# Reshaping a nanobody against a cupin domain

The surface our nanobody covers is a stretch of beta strands and loops, with a cluster of arginines in one part and a patch of aromatic side chains in another. It belongs to an (S)-ureidoglycine aminohydrolase cupin domain-containing protein from Betaproteobacteria.

Here is the target: MSASAPAASAPFLSDFRADPAPVHDNPRPDRLVQGNPDRTTWTHYSAPQGDFDCGFWACEPGAWRIAFPAGKEEFFHVISGRLRITSHAGEAREFGPGDACVIPAGFEGVFEVIEPVRKHFVVIDRNAG

And here is the starting nanobody: DVQLVESGGGLVQPGGSLRLSCAASGFTISRYETGWFRQAPGKEREFIGAIGGSGGSTYYAISERGRFTISRDNSKNTLYLQMNSLRPEDTAVYYCAAEGPRRSRYNEDPKYDYWGQGTLVTVSS

All structures and binding changes here are computed predictions, unconfirmed by measurement. Numbering runs sequentially along each chain, with no antibody scheme. Both chains have an R31 and an E108, so watch whose is whose.

At the outset, the binder's CDR2 hydrogen-bonds to target E108, its E33 and E99 pair with target arginines, and its Y106 lies on the aromatic patch. We compare each mutant with the incumbent, the best design so far.

## S54W/S57K/T58Y

We begin with three CDR2 substitutions, S54W/S57K/T58Y, and predicted affinity falls sharply. In the incumbent, S54 hydrogen-bonds to the backbone of target A70, S57 bonds to target E108, and T58 only grazes target H88. Larger side chains may disrupt this close fit, but the mutant cannot be placed reliably, and we cannot single out one culprit.

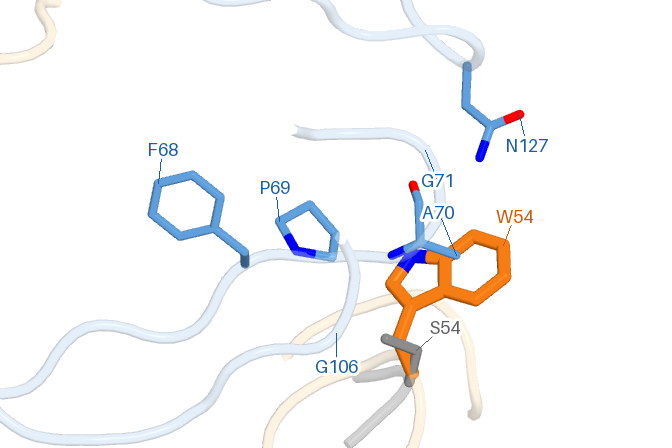
S54W overlaid on the incumbent's pose, with the old side chain gray, the new one orange, and target residues including P69, A70 and G106 blue. Only one of the repeated predictions is pictured each time, with dashes for its possible hydrogen bonds; only those that persist from model to model count as bonds in the text.

## G56K/Y106R

G56K/Y106R, in CDR2 and CDR3, is predicted to bind more weakly. G56 makes a backbone hydrogen bond to target E108, while Y106 rests against target T41, W57, F121 and V123 and bonds to E74 and K119. The new contacts are uncertain. Arginine may be a poor substitute for that ring, or the CDR2 turn may need glycine's flexibility.

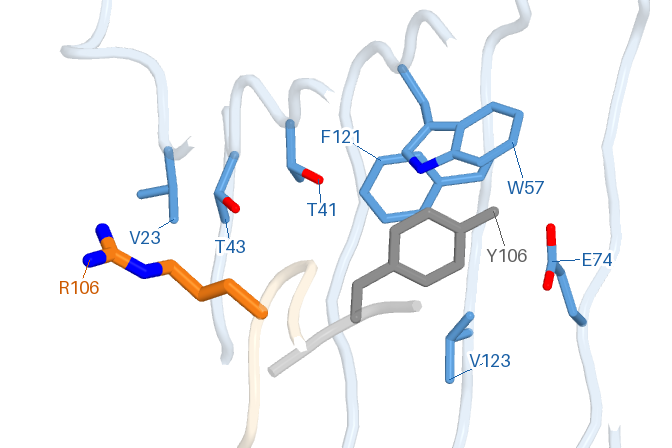
Y106R overlaid on the incumbent's pose, with target W57, E74, F121 and V123.

## G53R/R103S

G53R/R103S scores far below the incumbent. G53, in CDR2, just brushes target E108, and R103, in CDR3, leans on target G50. Perhaps an arginine cannot fit where the glycine sits, though without a dependable model of the complex that remains a guess.

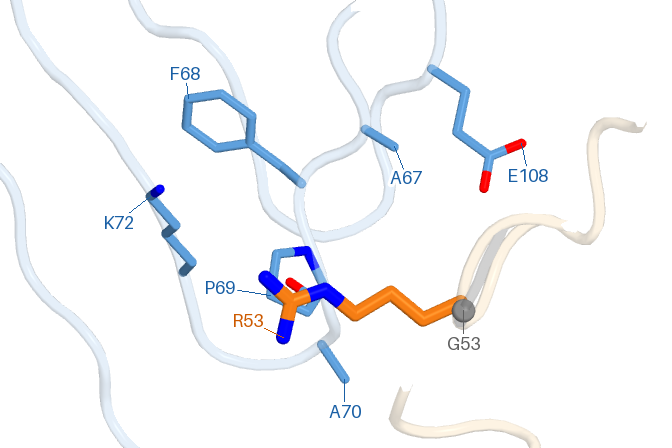
G53R overlaid on the incumbent's pose, with target A67, F68, K72 and E108.

## G52K

Now a single CDR2 substitution, G52K, which is strongly disfavored by the calculation. The glycine makes only marginal contact with target E108, and the lysine's position is unresolved. Target R65 is close by, so a reasonable inference is that positive charge is unwelcome here.

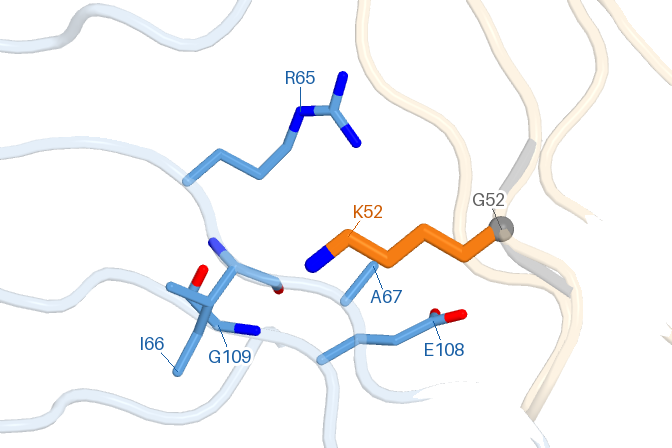
G52K overlaid on the incumbent's pose, with target R65, A67 and E108.

## R105N

With R105N, in CDR3, predicted binding is essentially unchanged. Arginine and asparagine both merely skim target V23, so there seems little to gain or lose. We keep the starting design.

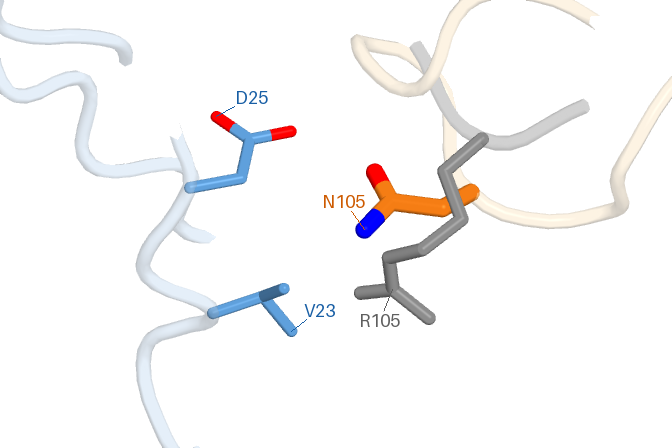
R105N with target V23 and D25.

## R31E/E108F

Predicted binding is reduced by the binder substitutions R31E/E108F. Binder R31, in CDR1, hardly reaches target P69, and binder E108, in CDR3, lightly meets target D25 and R39. Such faint contacts do not explain the loss, and the mutant gives no trustworthy pose.

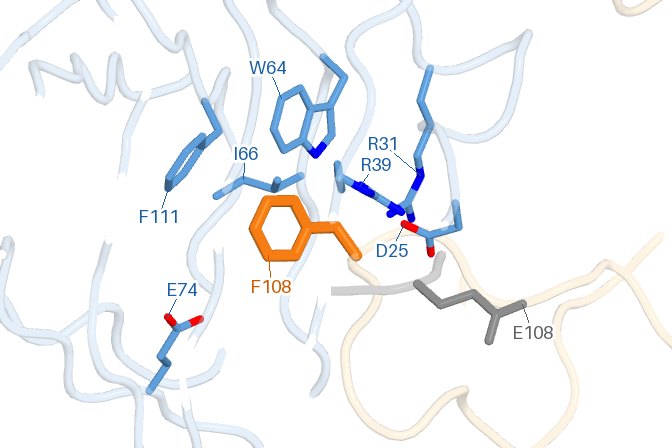
Binder E108F overlaid on the incumbent's pose, with target D25, R39 and W64.

## R31G/S57F/E108Y

R31G/S57F/E108Y, one substitution in each CDR, scores below the incumbent. Of the original residues, only S57 is well engaged, against target H88 and E108. Phenylalanine has no hydroxyl to offer that glutamate, which may matter, but the new geometry is uncertain and the three effects are inseparable.

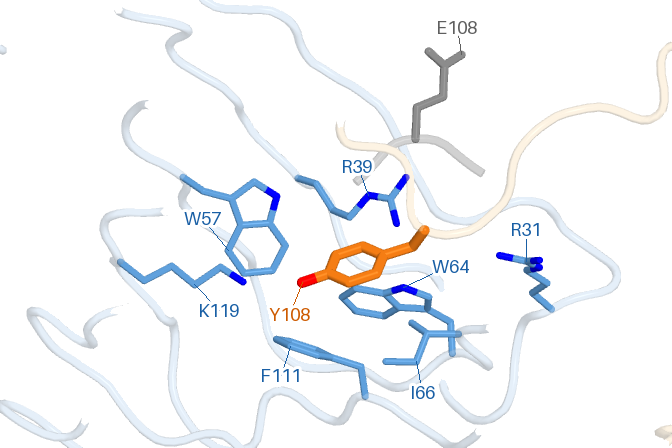
Binder E108Y overlaid on the incumbent's pose, with target R31, R39 and W57.

## R31Y/E99D/Y106K

For R31Y/E99D/Y106K, predicted affinity falls a long way. Binder R31 is peripheral, but E99, in CDR3, forms salt bridges with target R28 and R31, which a shorter aspartate may struggle to reach. Y106K removes a ring and could bring a positive charge near target K119. Both ideas are inferences, since no convincing pose emerges.

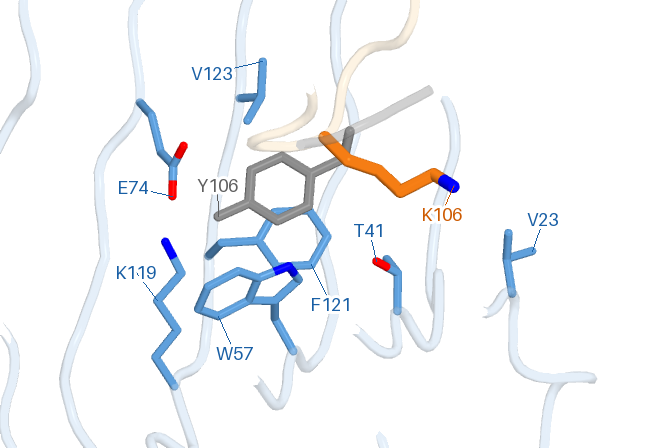
Y106K with target W57, E74, K119 and F121.

## Y112W

Y112W, in CDR3, is predicted to bind more tightly. Like the tyrosine, the tryptophan lies against target R28, and it adds a hydrogen bond to target D30. An indole plausibly suits this spot, offering a broad face to arginine and an NH to aspartate.

Elsewhere, binder R103 picks up target A128, while S54 loses its packing with target A70, and Y106 loses its packing with target W57 and its bond to E74. We carry Y112W forward.

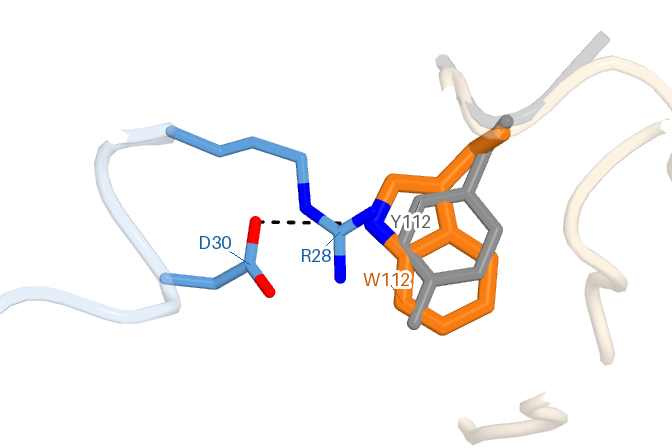
Y112W with target R28 and D30.

## G52F/R103T

Predicted binding is improved by G52F/R103T. Where glycine offered almost nothing, F52 now nestles against target R31, R65, A67 and E108. T103, meanwhile, gives up the arginine's contacts with target G50 and A128. The pose shifts: binder Y59 gains a hydrogen bond to target R28 and packing with target R31, Y106 regains target W57, and E99 loses its salt bridge to target R28.

Recall the lysine at position 52. There is evidently room for a large side chain, and a neutral ring probably suits the neighboring arginines better than a cation does. We cannot separate its effect from that of R103T, and both join the incumbent.

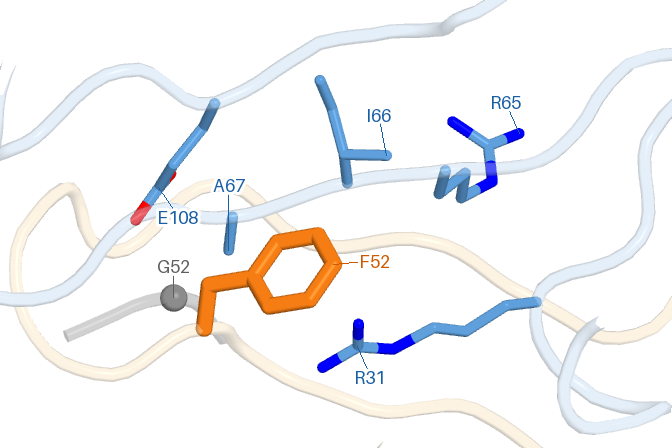
G52F with target R31, R65, A67 and E108.

## F52R/S54V/Y59E

F52R/S54V/Y59E is predicted to bind much more weakly. R52 still contacts target A67 and E108, but places its charge beside target R31 and R65. E59 forms a salt bridge with target R65, at the price of the tyrosine's hydrogen bonds to target R28 and D30. V54 settles against target P69, A70 and G106.

Binder G55 and G56 also lose their backbone bonds to target E108. Repulsion at position 52 would agree with the lysine result, though it need not be the only cause.

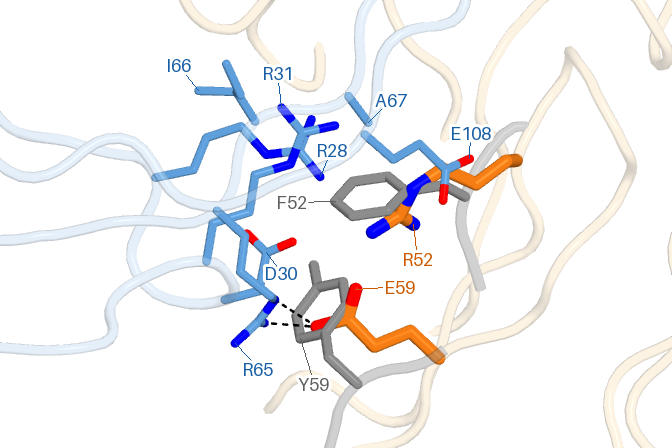
F52R and Y59E with target R28, D30, R31, R65 and E108.

## W112Y

The reversion W112Y scores far below the incumbent. Tyrosine keeps the contact with target R28 but loses both the packing and the hydrogen bond to D30. Although binder E99 recovers its salt bridge to target R28, F52 slips off target R31 and R65, and Y59 loses its bond to R28. This suggests that the tryptophan helps hold the arrangement CDR2 depends on, and it stays.

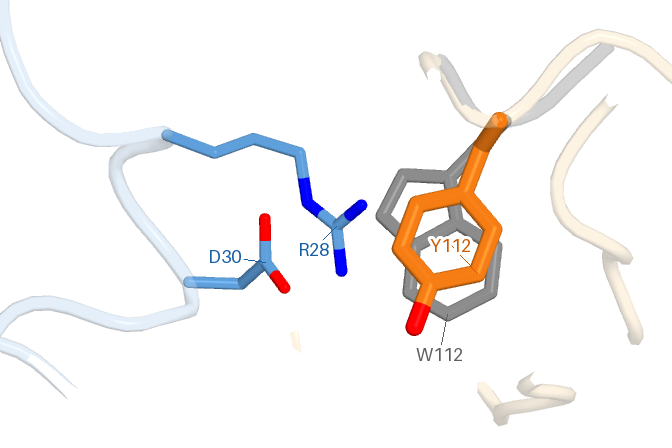
W112Y with target R28 and D30.

## S54N/R105K

S54N/R105K leaves predicted affinity about level. N54 rests on target G106, which the serine only grazed, while K105 lacks the salt bridge that R105 makes with target D53 in the current pose. These changes may cancel, or both may be minor. Neither is kept.

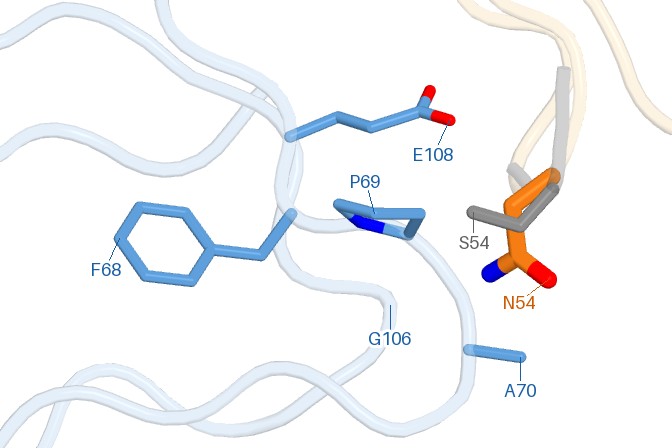
S54N with target P69, A70 and G106.

## N107Y

N107Y, in CDR3, is neither favored nor disfavored by the calculation. The asparagine hydrogen-bonds to target T41 and W57, and through its backbone to R39. Tyrosine instead lies against target V23 and T41, and binder D109 loses its salt bridge to target R31. New packing apparently offsets the lost polar contacts, and the incumbent stands.

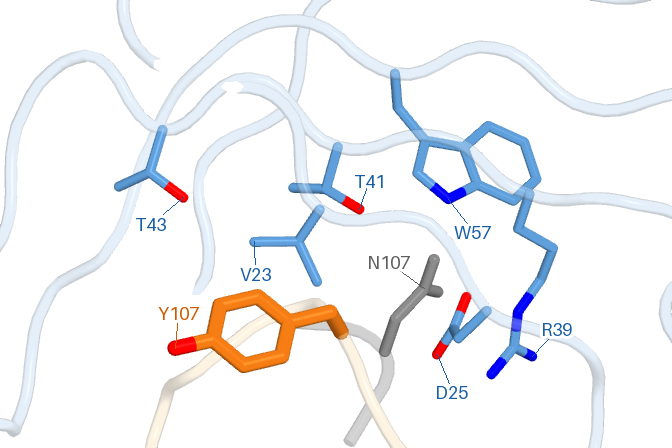
N107Y with target V23, R39, T41 and W57.

## F52S/S54G/D109K

Predicted binding is greatly reduced by F52S/S54G/D109K. S52 hydrogen-bonds to target E108 but loses the ring's packing, and G54 is as loosely engaged as the serine was. In CDR3, D109 had salt bridges to target R31 and R39 and a bond to the backbone of R28; K109 scarcely reaches R28.

Neighboring P110 loses its backbone bond to target R28 as well. The missing ring and the reversed charge are both plausible causes.

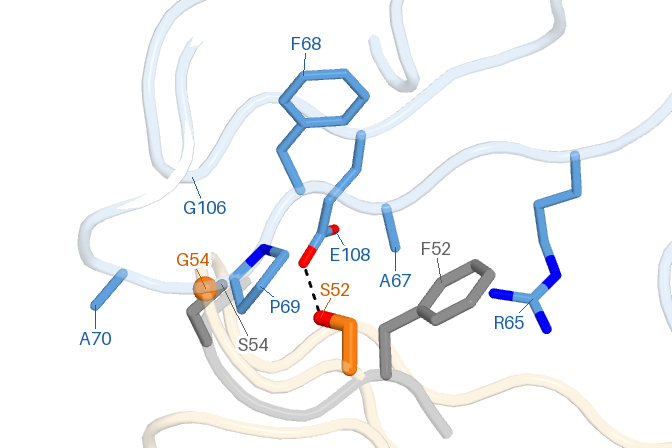
F52S and S54G with target R65, A67, P69 and E108.

## S54V/S104R/Y106H

With S54V/S104R/Y106H, predicted affinity rises. V54 sets a small hydrophobic side chain against target P69 and G106. In CDR3, S104 only brushed target D53, whereas R104 reaches target G50 and A128 and bonds to the G50 backbone, much as binder R103 once did.

H106 gives up the tyrosine's packing with target T41 and E74, yet stays against W57, F121 and V123 and still hydrogen-bonds to E74 and K119. Histidine is both aromatic and polar, which may distinguish it from the arginine and lysine tried here. All three substitutions are carried forward, and the credit belongs to the set.

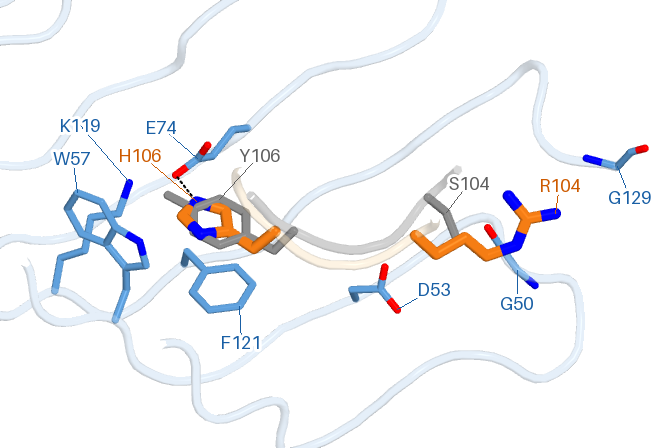
Y106H and S104R with target G50, W57, E74, K119 and F121.

## G52F/S54V/R103T/S104R/Y106H/Y112W together

This incumbent is our best design overall. It is predicted to bind far more tightly than the starting nanobody, and its interface is modelled with confidence.

Its sequence is: DVQLVESGGGLVQPGGSLRLSCAASGFTISRYETGWFRQAPGKEREFIGAIFGVGGSTYYAISERGRFTISRDNSKNTLYLQMNSLRPEDTAVYYCAAEGPRTRRHNEDPKWDYWGQGTLVTVSS

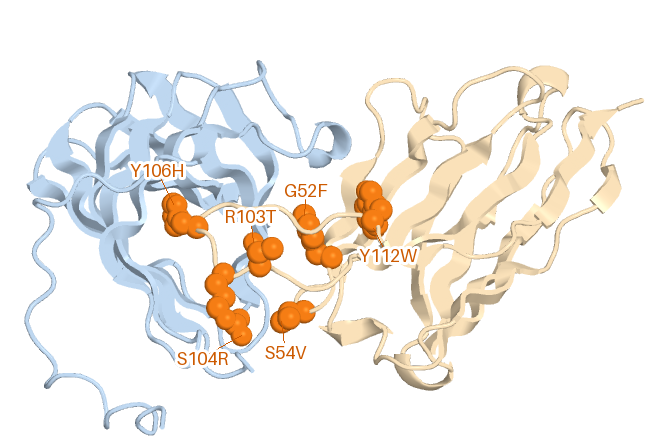
The whole final complex, with the target pale blue, the binder pale orange, and side chains that differ from the start as orange spheres.

So what does this target want? Around its R28, R31 and R65, the predictions favor aromatic rings at binder positions 52, 59 and 112. The evidence is cleanest for W112, tested alone in both directions. Acidic binder residues accompany those rings, with E33 and D109 supplying salt bridges to target arginines.

At the target's W57, F121 and V123, the predictions favor a ring at binder position 106 that can also hydrogen-bond, either histidine or tyrosine. Along target E108, the favored designs preserve binder G55, G56 and S57 and their backbone bonds. The best also has a modest hydrophobic residue at 54 and an arginine at 104 reaching target G50, though neither was tested alone. Binder positions 105 and 107 tolerate the changes tried.

As for what to avoid, the clearest predicted liability is positive charge at binder position 52. Mutants with lysine or arginine at 53, 56, 57, 106 or 109 are also disfavored, although always alongside other substitutions. Facing the target's arginines, the calculation prefers rings and acids, with added positive charge kept away from the cluster.